Nanobody variants against the sulfur carrier ThiS

The target was ThiS, a small bacterial protein that carries sulfur for thiamine biosynthesis. The site lay across its beta strands and neighboring loops and extended along its C-terminal tail.

The target sequence was: MKIILNGEEREIEERILSHALCELDFGDAVVATAVNERFVPASQRSAIELNDGDRLEVLAPMQGG

The starting nanobody was: QVQLQESGGGLVQAGGSLRLSCAASGFTDDKYIDGWYRQAPGKEREFVAWINSNDITLYADSVKGRFTISRDNAKNTVYLQMNSLKPEDTAVYYCARIPFDSGGETTYWGQGTQVTVSS

Backbone model:
């Protein structure tokens, strides 16, 4: 499916948010996440399914560090 | 020991502006995510804006161009400048920090500040 990750189209295979974050190389990373502007805490990511065209925002505490 | 304290909320007419402040104390990390979130009655907590320790920012589409997140490191304070306010911006606004040394397991939340935008 296609999603919009931080404003860029990305193709992913996983539908469950926690699995999709691993596919996107955010597996064990400390990040903040939102789906279609809804904040999703880490404890809820396994219960969230992504749909085609969903917006996903991911931010780490530090970039390039 | 760690604390986040919001201020600056209130009642404002549509088209008006408010500036929220979030003072952080007791934190020792230099790597973190600070953010503003909001929750209207009967709705889920919504992402508003994030800023990390490299000043990388992200905004929810609903506020982009109207809201600006910023930081004053000397005061250890994060701000949310809210312009062109709309009634749909009415919510309790929370600041939060995810410090790196907690392993990402803990988000520290403020108590929230009410913002009410009247038409």
């Amino acid at each position: 499916m296609k999603i919009i990750l931080n404003g860029e189209e990305r193709e992913i295979e996983e539908r469950i948010l926690s699995h999709a974050l691993c596919e996107l190389d955010f597996g064990d990373a400390v990040v903040a996440t939102a789906v279609n502007e809804r904040f999703v805490p880490a404890s809820q990511r396994s219960a969230i399914e992504l749909n085609d065209g969903d917006r996903l925002e991911v931010l780490a505490p530090m970039q390039g560090g | 020991q760690v604390q986040l304290q919001e201020s600056g909320g209130g009642l404002v007419q549509a088209g008006g502006s408010l500036r929220l402040s979030c003072a952080a104390s007791g934190f020792t990390d230099d790597k973190y995510i600070d953010g503003w979130y909001r929750q209207a009655p009967g709705k889920e907590r919504e992402f508003v804006a994030w800023i990390n320790s490299n000043d990388i920012t992200l905004y929810a589409d609903s506020v982009k161009g109207r809201f600006t997140i910023s930081r004053d490191n000397a005061k250890n304070t994060v701000y949310l400048q809210m312009n062109s306010l709309k009634p749909e911006d009415t919510a309790v606004y929370y600041c939060a920090r995810i410090p790196f040394d907690s392993g990402g397991e803990t988000t520290y939340w403020g108590q929230g500040t009410q913002v009410t935008v009247s038409s």

All structures and outcomes here were computed predictions, unchecked by experiment. Residues were numbered sequentially along each chain, without an antibody numbering scheme.

At the outset, binder W50 in CDR2 lay across target strand residues A32 to A34 and E57 to L59, while the rest of that loop largely followed the tail. The nanobody framework met target E37, R38 and F39. Each variant was made from the baseline, meaning the best design so far, and compared with it.

When introduced into the starting binder, I33W and W50Y impaired predicted binding. Binder I33 had touched target V31, A32 and L59 to P61, beside the patch under W50. The variant could not be placed reliably. Crowding at 33 or thinner coverage at 50 may have been responsible.

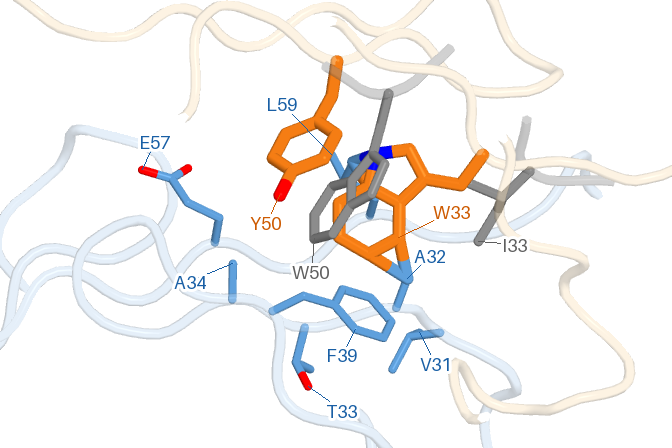
Binder edits I33W and W50Y are shown with old side chains gray, new ones orange, and target residues, including A32, A34 and L59, blue. Dashes in these pictures mark polar contacts in a single prediction; the text counts only contacts that most of the models share.

In the P99V and F100W variant, predicted recognition of the target was far better. In CDR3, position 99 made no lasting contact before or after. F100 had touched only target P61, whereas W100 also reached V30, V31 and A32, a nonpolar patch suited to a broad ring. Binder E105 gained a salt bridge to target R45 and a hydrogen bond to the A42 backbone. The larger ring, a loop freed from proline, or both may have helped. This became the baseline.

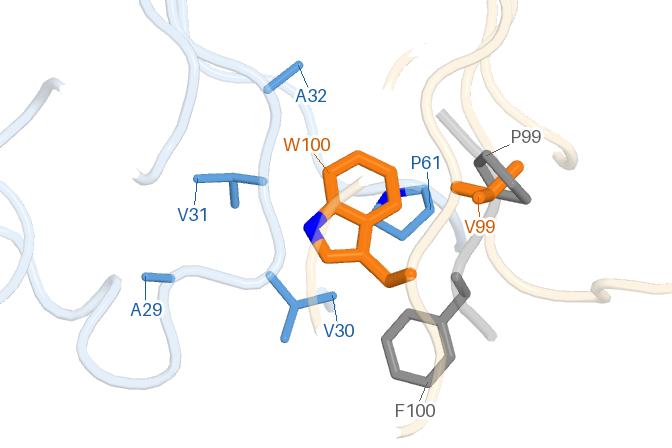
Binder edits F100W and P99V appear near target V30, V31, A32 and P61, with the old binder laid onto the new pose.

With D30L and W50Y applied, binding was expected to fall steeply. Binder D30 had only grazed target M62, while W50 had covered the strands and target F39. No dependable pose emerged. Tyrosine at 50 had now featured in both setbacks, suggesting that its smaller ring was a poor substitute.

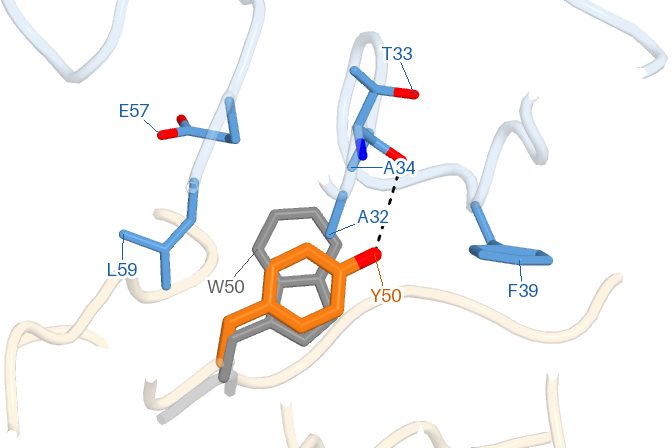
Binder edit W50Y is shown against target A32, A34, F39 and L59.

Modeled next were K31V and I33T, which appeared to impair binding severely. In CDR1, K31 had rested against target P61 and M62, and I33 against L59, A60 and P61. The new arrangement was uncertain, but a small, polar threonine plausibly suited that nonpolar stretch less well than isoleucine.

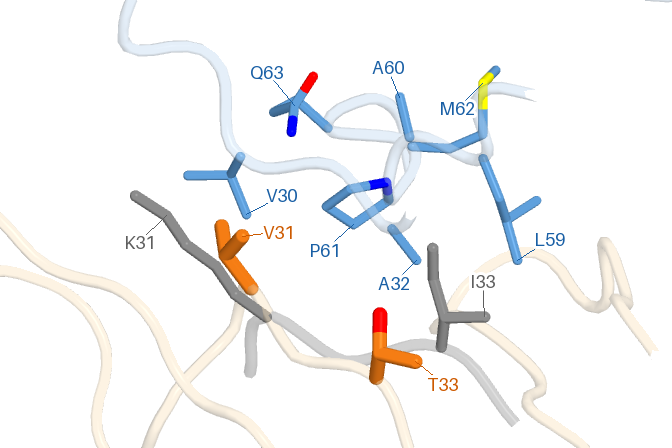
Binder edits I33T and K31V appear beside target L59 through Q63.

The binder with W50Q and T107V was predicted to bind far less avidly than the baseline. Binder T107 had merely brushed target F39, so the likelier cost was exchanging the broad W50 ring for a flexible, polar glutamine. There was no trustworthy pose to confirm this.

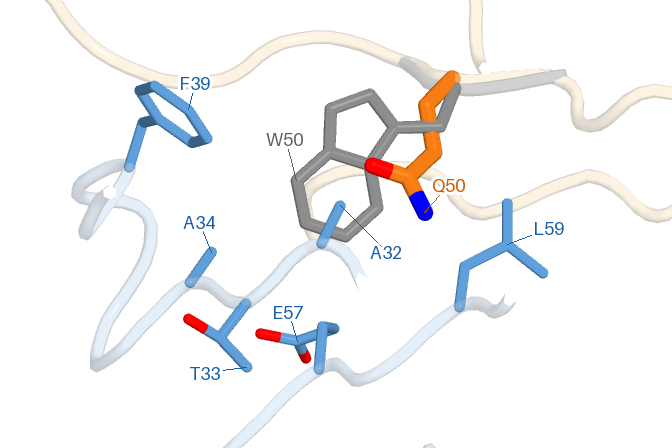
Binder edit W50Q is laid onto the earlier design's pose near target A32, A34 and L59.

Set against the baseline, the K31E and S53L variant showed superior computed binding. Binder L53 kept the backbone-to-backbone hydrogen bond to target P61 and traded serine's additional hydrogen bond for packing against P61 and M62. Binder E31 still touched P61 but gave up lysine's contact with M62. Leucine's nonpolar cover of the tail offered a plausible explanation, though neither edit was tested alone. Both were carried forward.

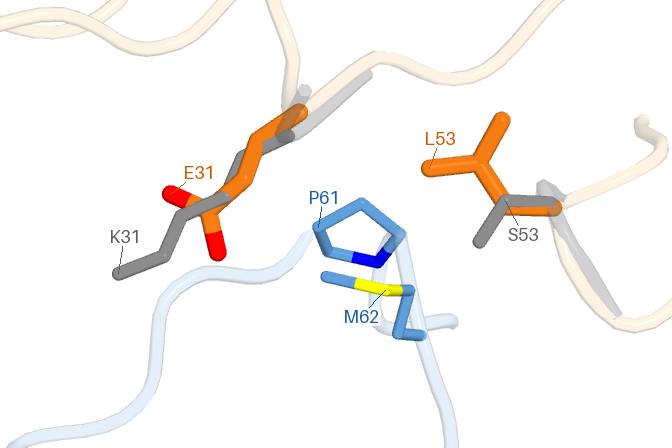
Binder edits S53L and K31E are shown with target P61 and M62.

Introducing L58I and E105K greatly impaired modeled binding. Binder L58 had lain against target N6 and L59, and E105 had paired with target R45. The variant found no convincing placement. Lysine would have replaced that attraction with repulsion, and isoleucine's different branching may also have disturbed packing.

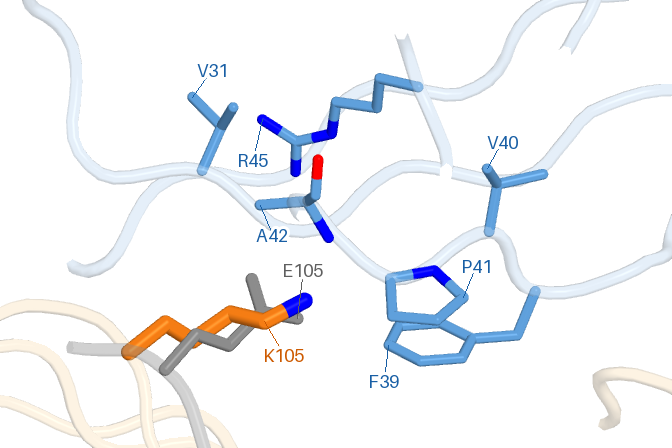
Binder edit E105K appears near target P41, A42 and R45.

In the W50G and I56E variant, predicted recognition was far poorer. With no side chain, binder G50 left only a faint contact with target L59 where tryptophan had spanned the strands. Binder E56 kept isoleucine's contact with target Q63 but lost L59. Both edits thus seemed to uncover the same hydrophobic residue.

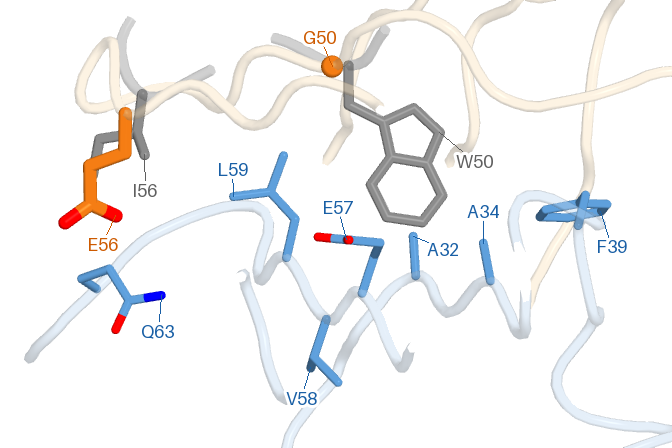
Binder edits W50G and I56E are shown with target A32, A34, L59 and Q63.

When I33W and L58I were applied, predicted binding went down sharply. Binder I33 and L58 had both touched target L59, and their replacements could not be located with confidence. Each edit had already appeared in a losing variant, hinting that shape mattered here beyond hydrophobicity.

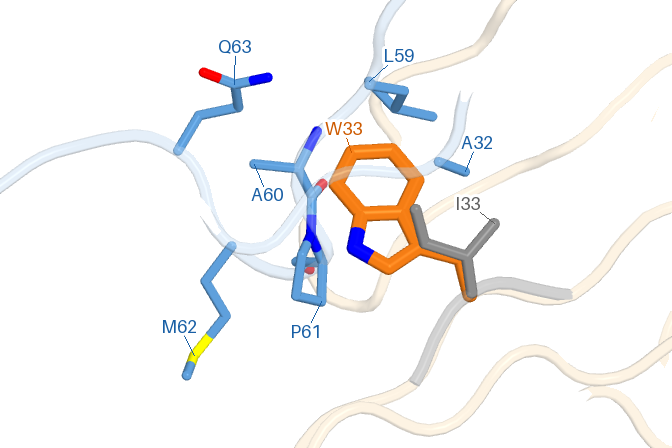
Binder edit I33W is laid onto the earlier design's pose beside target L59, A60 and P61.

The next model carried Y32D, I51L and L58N, and binding appeared much weaker. Binder Y32 and I51 had only skimmed target P61 and L59, respectively, while L58 had packed against N6 and L59. No reliable complex resulted. Asparagine may have removed useful nonpolar surface, or the other edits may have unsettled the binder's own loops.

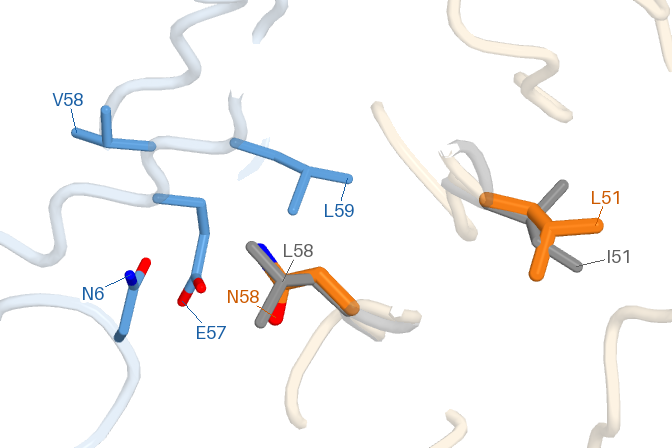
Binder edits L58N and I51L are laid onto the earlier design's pose near target N6, E57 and L59.

The binder with L53I and I98R was expected to bind much less avidly than the baseline. Binder I53 kept the backbone bond to target P61 and the packing on M62, but no longer packed against P61. R98 touched target F39, as isoleucine had. Meanwhile, binder E105 lost its hold on target A42 and R45, possibly because the new positive charge rearranged CDR3.

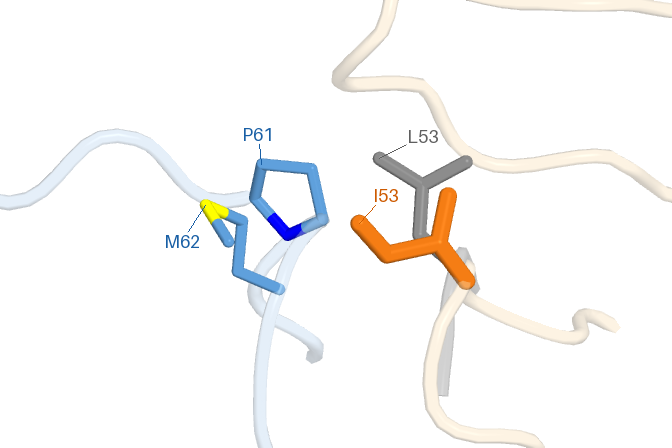
Binder edit L53I appears beside target P61 and M62.

Compared with the baseline, the W100F and E105D variant had inferior predicted binding. Binder F100 reached the same target residues as tryptophan, though with a smaller ring. D105 kept the hydrogen bond to target A42 but lost the packing there and the R45 salt bridge, presumably because aspartate was too short.

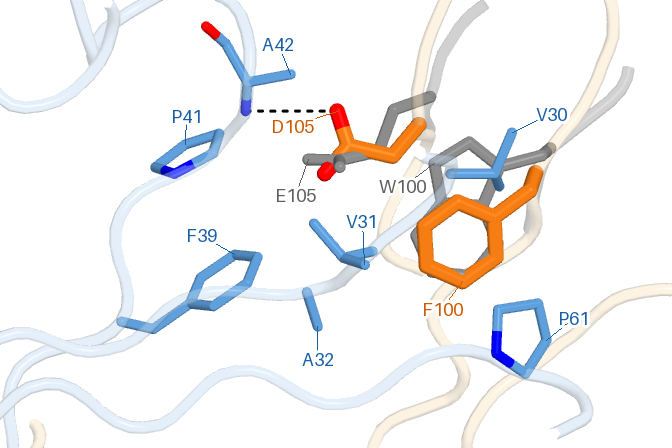
Binder edits W100F and E105D are shown with target V30, V31, A32, A42 and P61.

Once introduced, Y32F, I33F and N54Q strongly impaired computed binding. Binder position 32 remained marginal, and Q54 added packing on target Q63. F33 gained target A32 but lost P61, while binder E31, W100 and T107 lost contact with target P61, A32 and F39, respectively. A bulky ring at 33 may have displaced its neighbors.

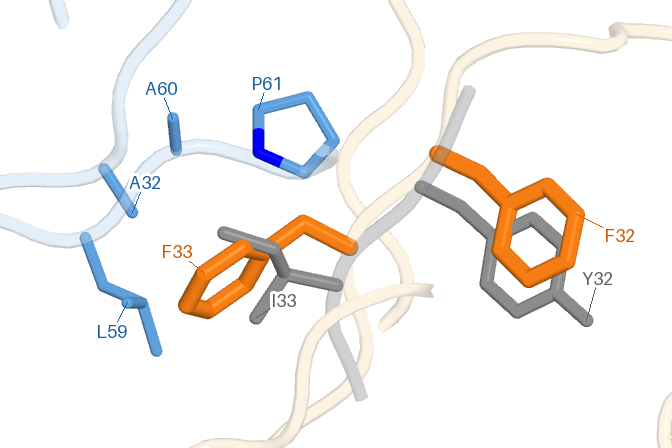
Binder edits I33F and Y32F appear near target A32, L59, A60 and P61.

In the W50M, N52Y and L58K variant, modeled recognition was far poorer. All the original side chains had touched target L59, and binder N52 had also hydrogen bonded to the target A60 backbone. The pose became uncertain, and the lost ring, the added bulk or the new charge could each have contributed.

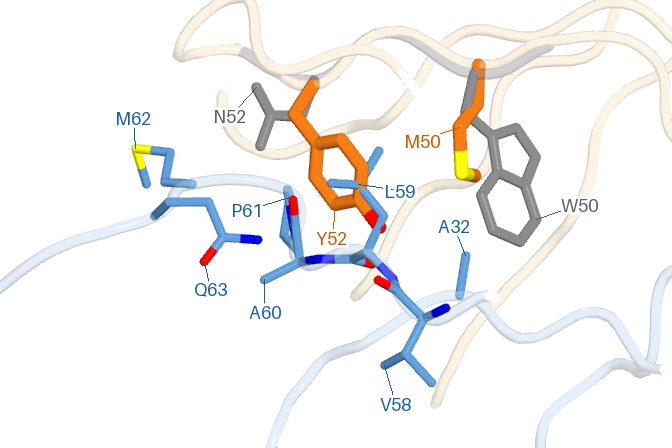
Binder edits W50M and N52Y are laid onto the earlier design's pose beside target A32, L59, A60 and P61.

With W50S and I56Y applied, binding was predicted to drop steeply. Binder Y56 preserved the contacts with target L59 and Q63, but S50 scarcely reached L59, and binder D61 lost its backbone hydrogen bond to target E37. Serine was probably too small to fill the space left by tryptophan.

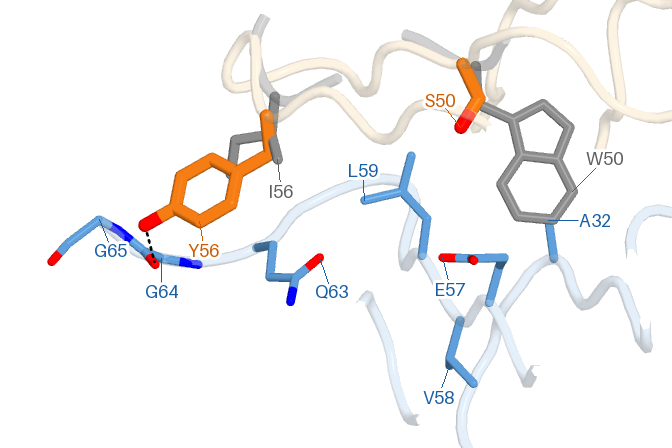
Binder edits W50S and I56Y are shown with target A32, E57, L59 and Q63.

Modeled together, Y32T, I56L and E105D appeared to weaken binding greatly. Binder position 32 still hardly met target P61, and L56 kept target Q63 while losing L59. D105 lost both the salt bridge to target R45 and the hydrogen bond to A42, again suggesting that a negative charge needed glutamate's reach.

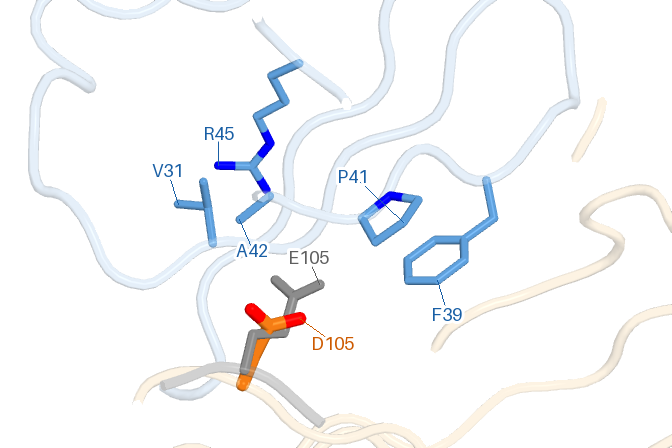
Binder edit E105D appears near target F39, A42 and R45.

The binder with E31M, N54Q and I56N was predicted to bind more avidly than the baseline. Binder M31 touched target P61, as glutamate had, but without a charge beside that nonpolar ring. The longer Q54 retained packing on target M62 and the hydrogen bond to the Q63 backbone, and added packing on Q63. N56 only brushed target L59 and Q63, where isoleucine had packed, so the contacts explained the gain only in part. All three edits were kept.

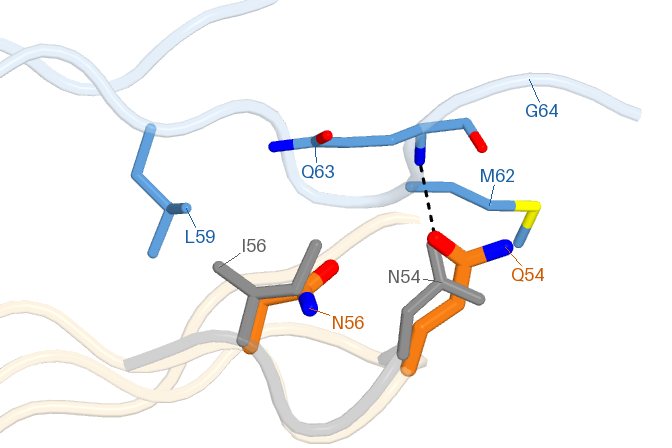
Binder edits N54Q and I56N are shown with target L59, M62, Q63 and G64.

That variant was the best overall and ranked far above the start in the predictions, differing from it by K31M, S53L, N54Q, I56N, P99V and F100W.

Its sequence was: QVQLQESGGGLVQAGGSLRLSCAASGFTDDMYIDGWYRQAPGKEREFVAWINLQDNTLYADSVKGRFTISRDNAKNTVYLQMNSLKPEDTAVYYCARIVWDSGGETTYWGQGTQVTVSS

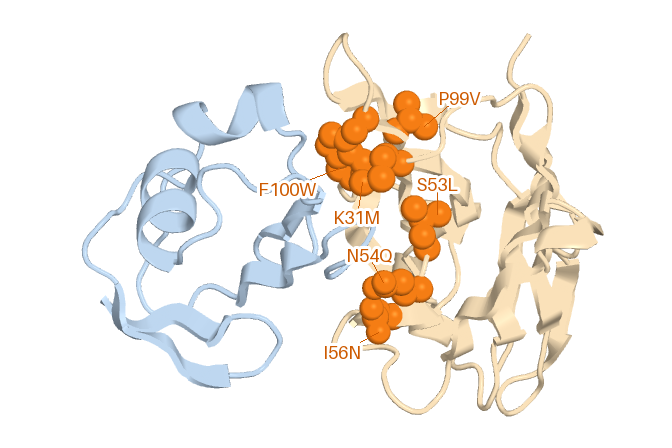
The whole final complex is shown with the target pale blue, the binder pale orange, and side chains that differ from the start as orange spheres.

So what did this target want from a binder? The predictions favored well-fitted nonpolar cover over its strands and the start of its tail, supplied by binder W50, I33 and L58 around target L59. Along the tail, they favored backbone recognition by binder N52, L53 and Q54, with leucine also covering target P61 and M62. In CDR3, they favored V99 together with a broad tryptophan at 100, and a glutamate at 105 long enough to reach target R45. The unedited framework completed the interface, with binder Y37 and W109 against target F39, F47 against target A34, and E44 and D61 paired with target R38 and R55.

Binder positions 31 and 56 accepted changes in chemistry. The predictions disfavored variants that replaced W50 or L58, put an aromatic ring or threonine at 33, shortened or reversed the charge of E105, or combined isoleucine at 53 with arginine at 98. Because the edits always came in groups, each preference for a single position remained an inference.